# Fitting a minibinder to a strand edge and a hydrophobic patch

An exposed beta strand beside a hydrophobic patch poses a double chemical problem. Backbone groups need hydrogen-bond partners at the right distance and angle, while nonpolar side chains need a complementary shape to shield them from water. Here a 94-residue minibinder faces such a site on a glycoside hydrolase family 95-like protein from Akkermansia, possibly a single domain of it.

All structures here are models, and every verdict on binding is a prediction drawn from them, not a measurement.

Target sequence: MQDGFQVILLAPALADGWKKGSATGLRTRGGLKVDLSWQNGRVQATATATRPGKFRFMHQGRKKDLSMNKGETARLDFPPLSH

Starting binder: SNPEDDLAVLRLAPEFRDEFVKIMREALEAYRGKLSPKRYDELKKIIEQLEKNGSATSKNVPEGEEPGGFNAYDNPIMLLMYLASKYAALKAAQ

The predicted pose of the binder on its target:
């Protein structure tokens, strides 16, 4: 946990451009349901909070911090690193 | 409770299935000593499903050790993906 945020690593750091796939229906202990997909180094996810919380979504060192209410859905998109 | 709400599904693109399965299998064996026997068997079965079908399901149920850097996803699929990613990064650094 960083700065009162629960850290959520989106997708493993699989090599850009050699994998594509999806993982749906994932649950975290912090009260999230996560559906994610990856292709060519791009990670896209939908996270739904099943209870209120503060979440730090991370992929490859990039982050997005959200405070989410119960039932709230967030869309997350991490395009490939250009370098 | 609704069992479908407790299931996670991992799907691999068919053109990458064999490569991904190979990396996952290697990672599982490389990290076997850090896993309980029950957790190892769960991950092995997921790899077998992926090899046969290109997809695997697993329940969101708390089990075993937590991987570093993840928020203890309640699903062995995310543990397997984490180990595969950690293994692949370690190999690339060599």
């Amino acid at each position: 946990m960083q700065d009162g945020f629960q850290v959520i690593l989106l997708a493993p750091a699989l090599a850009d451009g050699w994998k594509k796939g999806s993982a749906t229906g994932l649950r975290t202990r912090g009260g999230l349901k996560v559906d994610l997909s990856w292709q060519n180094g791009r990670v896209q996810a939908t996270a739904t909070a099943t209870r209120p919380g503060k979440f730090r979504f991370m992929h490859q060192g990039r982050k997005k911090d959200l405070s989410m209410n119960k039932g709230e859905t967030a869309r997350l998109d991490f395009p490939p690193l250009s370098h | 409770s609704n069992p479908e709400d407790d299931l996670a599904v991992l799907r691999l693109a068919p053109e990458f299935r064999d490569e991904f399965v190979k990396i996952m299998r290697e990672a599982l064996e490389a990290y076997r000593g850090k896993l309980s026997p029950k957790r190892y068997d769960e991950l092995k079965k997921i790899i077998e499903q992926l090899e046969k079908n290109g997809s695997a399901t697993s329940k969101n149920v708390p089990e075993g050790e937590e991987p570093g850097g993840f928020n203890a996803y309640d699903n062995p699929i995310m543990l397997l993906m984490y180990l595969a990613s950690k293994y692949a990064a370690l190999k690339a650094a060599q």

Each variant is made from the incumbent, the best design so far, and compared with it. Residues belong to the binder unless marked as the target's.

## The loops and the first helix

Q: Loop residue Phe16 rests against target Lys19 and Lys20, and Asn75 against target Leu26. What does Phe16Leu + Asn75Asp do?

A: Computed binding goes down. Leu16 reaches only target Lys19, while Asp75 still meets target Leu26. Reduced lysine coverage or a charge beside a nonpolar group could be responsible.

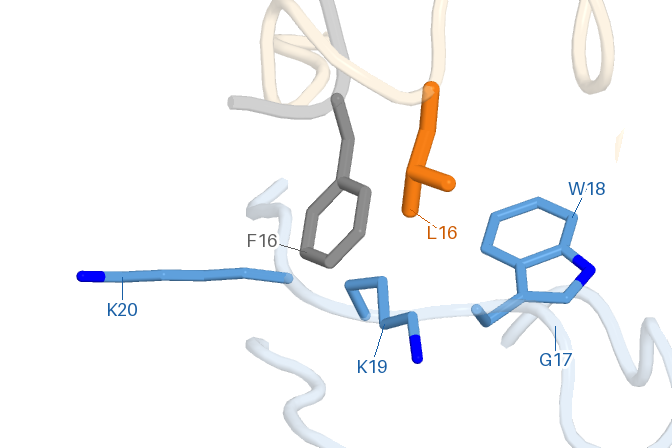
Phe16Leu, with the old side chain gray, the new one orange, and target residues, including Lys19 and Lys20, blue. These views use one predicted model apiece and draw its polar contacts as dashes; the description keeps to bonds found in a majority of the models.

Q: Ala72, in a loop, leans on target Arg29. How does Ala72Asp fare?

A: Predicted binding is about the same, so the incumbent stays. Asp72 hydrogen-bonds to the backbone of target Val7 and pairs its own backbone with that of target Arg29. The cost of stripping water from a carboxylate may offset these bonds.

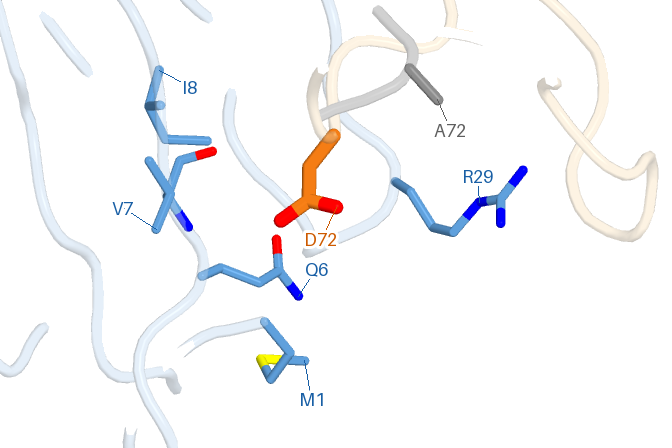
Ala72Asp near target Val7, Ile8 and Arg29.

Q: Phe16 covers the two target lysines, whereas loop residue Phe70 has no lasting partner. What about Phe16Tyr + Phe70Leu?

A: The model sees little difference, and neither replacement is kept. Tyr16 retains both target Lys19 and Lys20, suggesting that either aromatic ring can span their hydrocarbon stems.

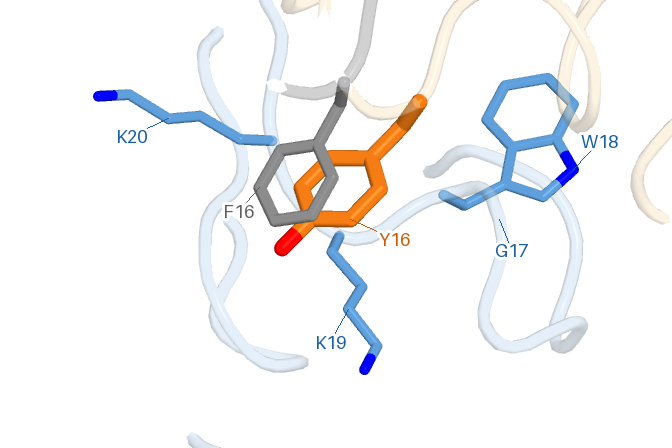
Phe16Tyr beside target Lys19 and Lys20.

Q: In helix 1, Phe20 sits against target Trp38. What follows from Phe20Tyr?

A: Computed binding goes up, and this variant becomes the incumbent. Tyr20 lies against target Trp18 and hydrogen-bonds to the backbone of target Lys19 and Lys20. The hydroxyl probably satisfies polar backbone groups while the ring still finds an aromatic neighbor.

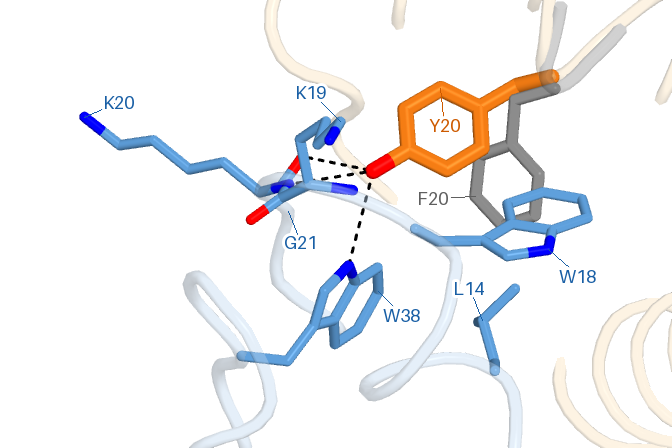
Phe20Tyr among target Trp18, Lys19, Lys20 and Trp38.

## Around the target's Trp38

Q: Leu10, on the binder's strand, contacts target Trp38, while Ala88 in helix 3 touches nothing consistently. What happens with Leu10Gln + Ala88Phe?

A: The variant is less likely to bind, by the model. Gln10 only grazes target Ser22, Ala23 and Trp38, and Phe88 reaches target Ala15. Lost nonpolar packing on the tryptophan is a plausible cause, though the pair does not isolate it.

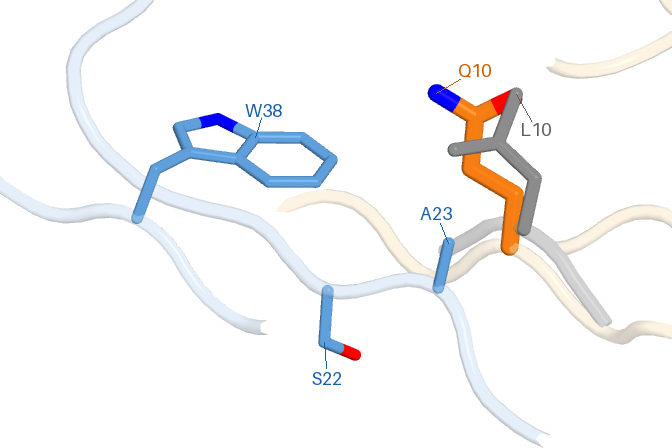
Leu10Gln facing target Ser22, Ala23 and Trp38.

Q: Strand residue Ala8 touches target Leu26, and Met81 in helix 3 spans target Pro12 and Trp38. Where does Ala8Ser + Met81Ile lead?

A: Computed binding falls. Ser8 keeps its contact, but Ile81 loses target Trp38 and merely brushes target Pro12. Branched isoleucine may lack methionine's reach, and serine's polarity could also contribute.

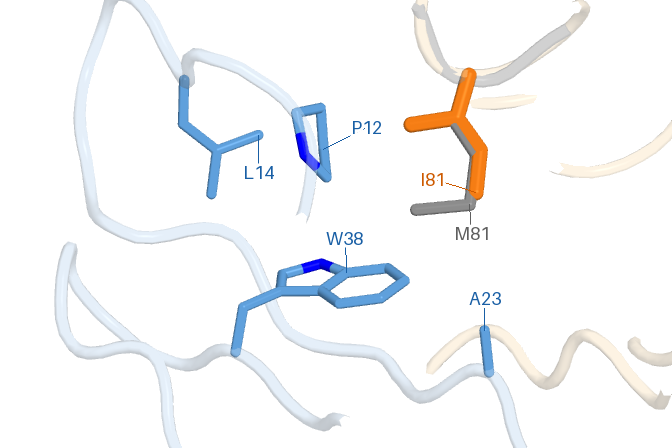
Met81Ile with target Pro12, Leu14 and Trp38.

## The hydrophobic patch and the interface margins

Q: Loop residue Tyr73 nestles among target Ile8, Leu26, Thr28 and Val34, and hydrogen-bonds to the backbone of target Leu10. What does Tyr73Phe change?

A: Modelled binding holds level, and tyrosine stays. Phe73 keeps that packing without the hydrogen bond, so the hydroxyl appears to add little.

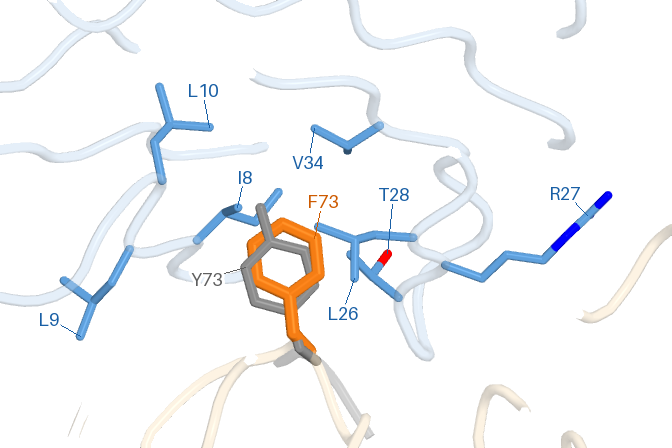
Tyr73Phe among target Ile8, Leu26, Thr28 and Val34.

Q: And Tyr73Ile, which puts an aliphatic group where the ring meets that patch?

A: Again the prediction hardly moves, leaving the incumbent in place. Ile73 touches target Ile8, Leu26 and Val34, so nonpolar coverage may matter more than aromaticity. New contacts from Val61 to target Arg29 and Asn71 to target Leu9 could also compensate.

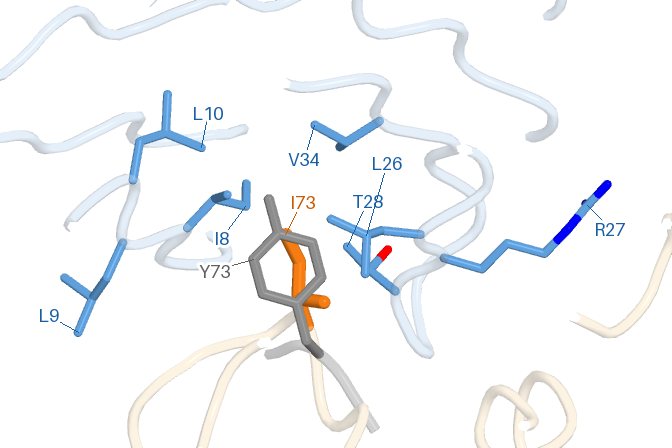
Tyr73Ile with target Ile8, Leu26 and Val34.

Q: Ala84, in helix 3, abuts target Trp18. How does Ala84Val compare?

A: Computed binding drops. Val84 still touches the same tryptophan, so the contacts offer no explanation. Crowding or valine's poorer fit to a helix might be involved.

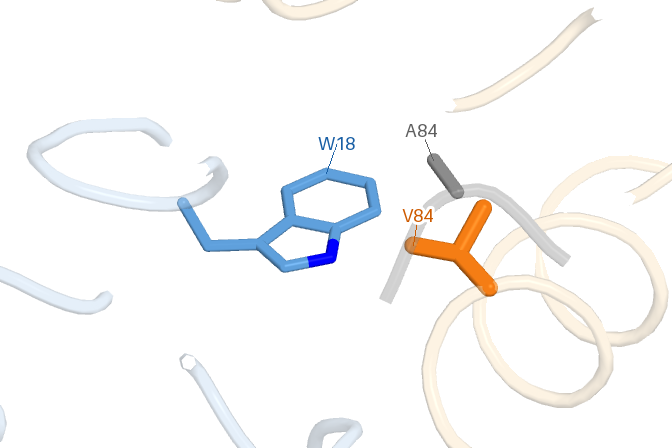
Ala84Val beside target Trp18.

Q: Loop residue Asn60 hydrogen-bonds to the backbone of target Gly25 and Arg27 and lies against target Leu26 and Arg27. What comes of Asn60Ile?

A: By the model, binding becomes less likely. Ile60 retains only the packing against target Arg27, and Ala8 loses target Leu26. The likely cost is the missing amide, whose hydrogen bonds a hydrocarbon cannot replace.

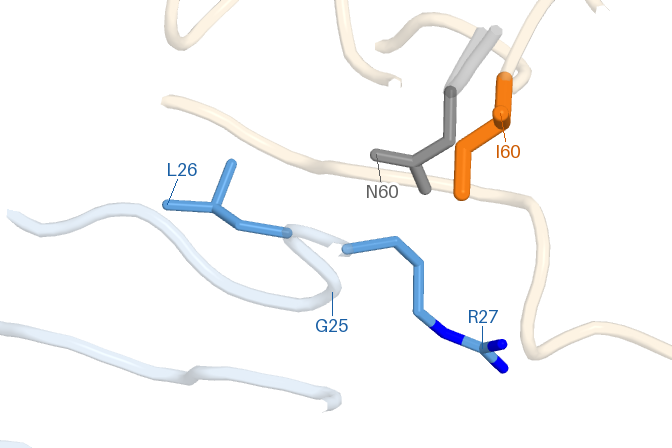
Asn60Ile alongside target Gly25, Leu26 and Arg27.

Q: Strand residue Leu7 skims target Thr24 and Gly25, and Phe70 now just brushes target Leu9. What does Leu7Tyr + Phe70Trp bring?

A: Computed binding rises, and both replacements join Tyr20 in the incumbent. The new rings remain as marginal as the old side chains, and Asp6 loses a salt bridge to target Arg27. The contacts do not explain the gain, and neither replacement can be credited alone.

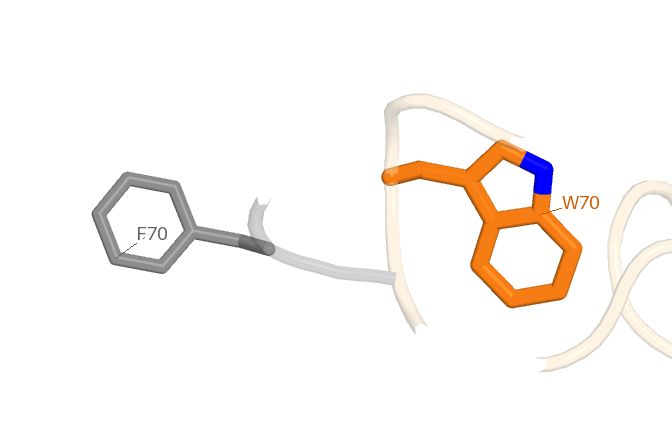
Phe70Trp, with the old binder laid onto the new pose and no target residue close enough to draw.

## The paired strand and the loop over the patch

Q: Leu10 still rests on target Trp38. What is the effect of Leu10Asn?

A: Computed binding goes down sharply. Asn10 makes only glancing contact with target Ser22, Ala23 and Trp38. Together with the earlier glutamine variant, this suggests that a polar amide is a poor substitute for leucine against the indole ring.

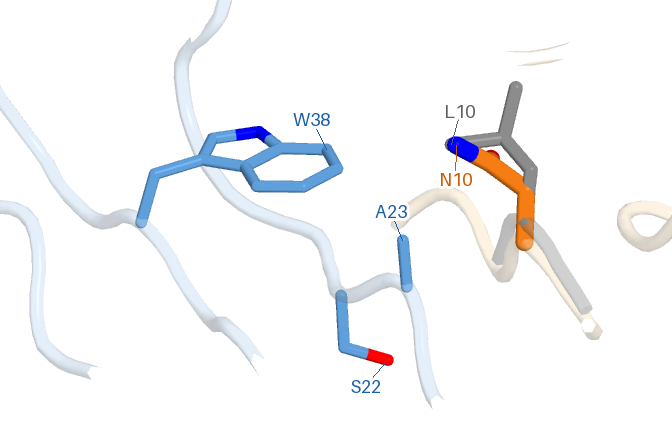
Leu10Asn opposite target Ser22, Ala23 and Trp38.

Q: Tyr73 covers its usual patch, here bonding to the backbone of target Leu9, while Met78 in helix 3 touches target Pro12 and Leu26. How about Tyr73Trp + Met78Phe?

A: The model rates this variant less likely to bind. Trp73 keeps only target Thr28, and Phe78 meets target Leu9 and Pro12. Both positions lose target Leu26, perhaps because the bulkier rings fit poorly, but their separate effects are unknown.

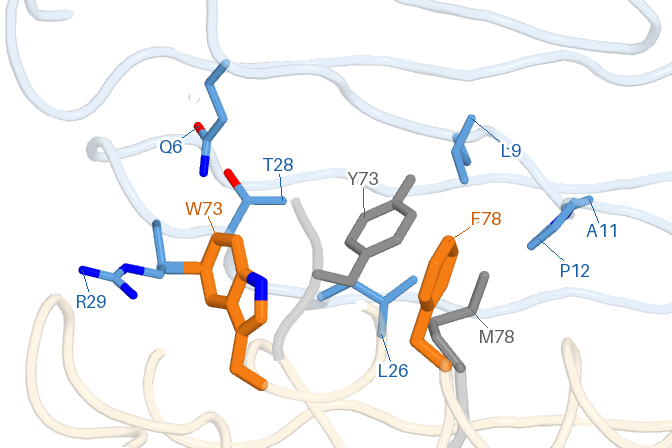
Tyr73Trp + Met78Phe near target Leu9, Pro12, Leu26 and Thr28, with the old binder laid onto the new pose.

Q: With Tyr73 making those same contacts, what does Tyr73Phe do in the current incumbent?

A: Predicted binding is essentially unchanged, and tyrosine is retained. Phe73 covers target Ile8, Leu10, Leu26, Thr28 and Val34, again implying that the hydroxyl is dispensable.

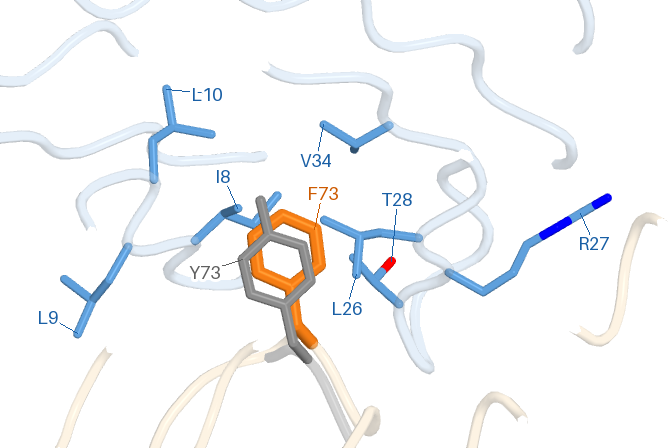
Tyr73Phe with target Ile8, Leu10, Leu26, Thr28 and Val34.

Q: Ala72 now only grazes target Val7, Ile8, Thr28 and Arg29. What happens with Ala72Gln?

A: The variant is more likely to bind, by the model, and becomes the incumbent. Gln72 settles against target Ile8 and forms a backbone-to-backbone hydrogen bond with target Arg29. Elsewhere, Tyr73 gains packing with target Leu10, and Ala84 with target Trp18. Aspartate makes the same backbone bond in the starting design without benefit, so glutamine's longer, neutral side chain may be the difference.

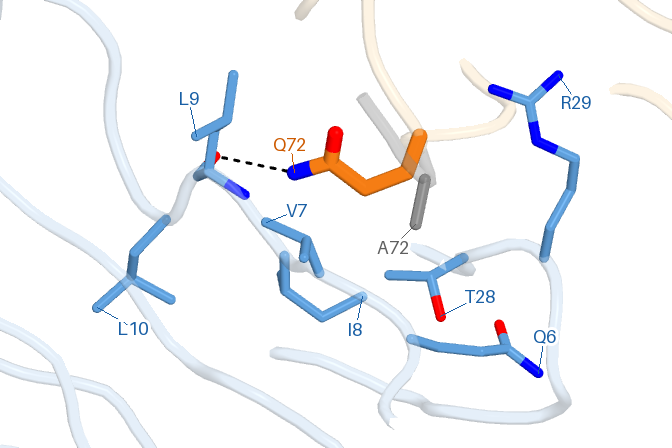
Ala72Gln near target Val7, Ile8, Thr28 and Arg29.

Q: On the strand, Arg11 pairs its backbone with target Ser22 and also hydrogen-bonds to target Thr24. How does Arg11Leu fare?

A: Computed binding declines. Leu11 preserves the backbone pairing but loses the bond to target Thr24, which probably accounts for some of the cost. Tyr73 also loses its packing against target Leu10 and Val34.

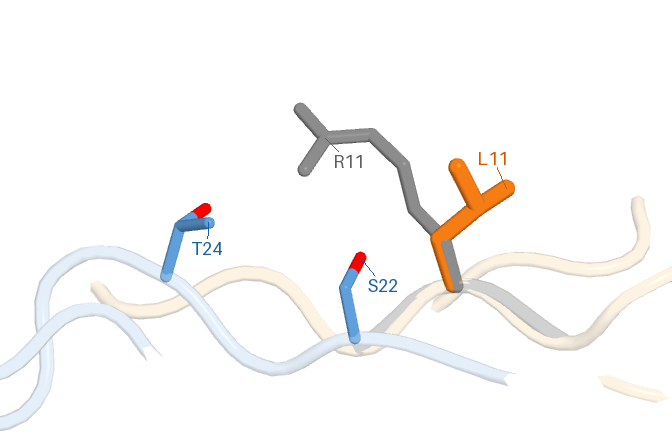
Arg11Leu across from target Ser22 and Thr24.

## The whole interface

The best design carries Leu7Tyr + Phe20Tyr + Phe70Trp + Ala72Gln. By the model, it is far more likely to bind than the start, and its interface is predicted with confidence.

Final binder: SNPEDDYAVLRLAPEFRDEYVKIMREALEAYRGKLSPKRYDELKKIIEQLEKNGSATSKNVPEGEEPGGWNQYDNPIMLLMYLASKYAALKAAQ

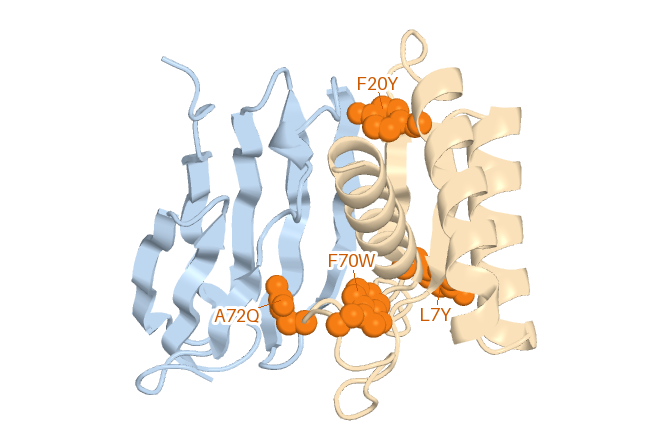
The final complex, with the target pale blue, the binder pale orange and side chains that differ from the start as orange spheres.

The predictions favor a binder anchored by backbone hydrogen bonds: Val9, Arg11 and Ala13 pair with target Thr24, Ser22 and Lys20, while Gln72 and Asp74 pair with target Arg29 and Arg27. They also favor polar groups with definite partners, namely Tyr20 and Asn60 at the target's backbone and Arg11 at target Thr24. At position 72, glutamine reaching target Ile8 is preferred.

For nonpolar contact, the model favors leucine at 10 against target Trp38, a small alanine at 84 beside target Trp18, and tyrosine, phenylalanine or isoleucine at 73 over target Leu26 and Val34. Paired replacements give more tentative support to an aromatic ring at 16, flexible methionines at 78 and 81, and the unexplained combination of Tyr7 and Trp70.

The predictions argue most strongly against a polar amide at 10. They also discourage trading the hydrogen-bonding side chains at 11 and 60 for hydrocarbons, putting valine at 84, or enlarging 73 and 78 together.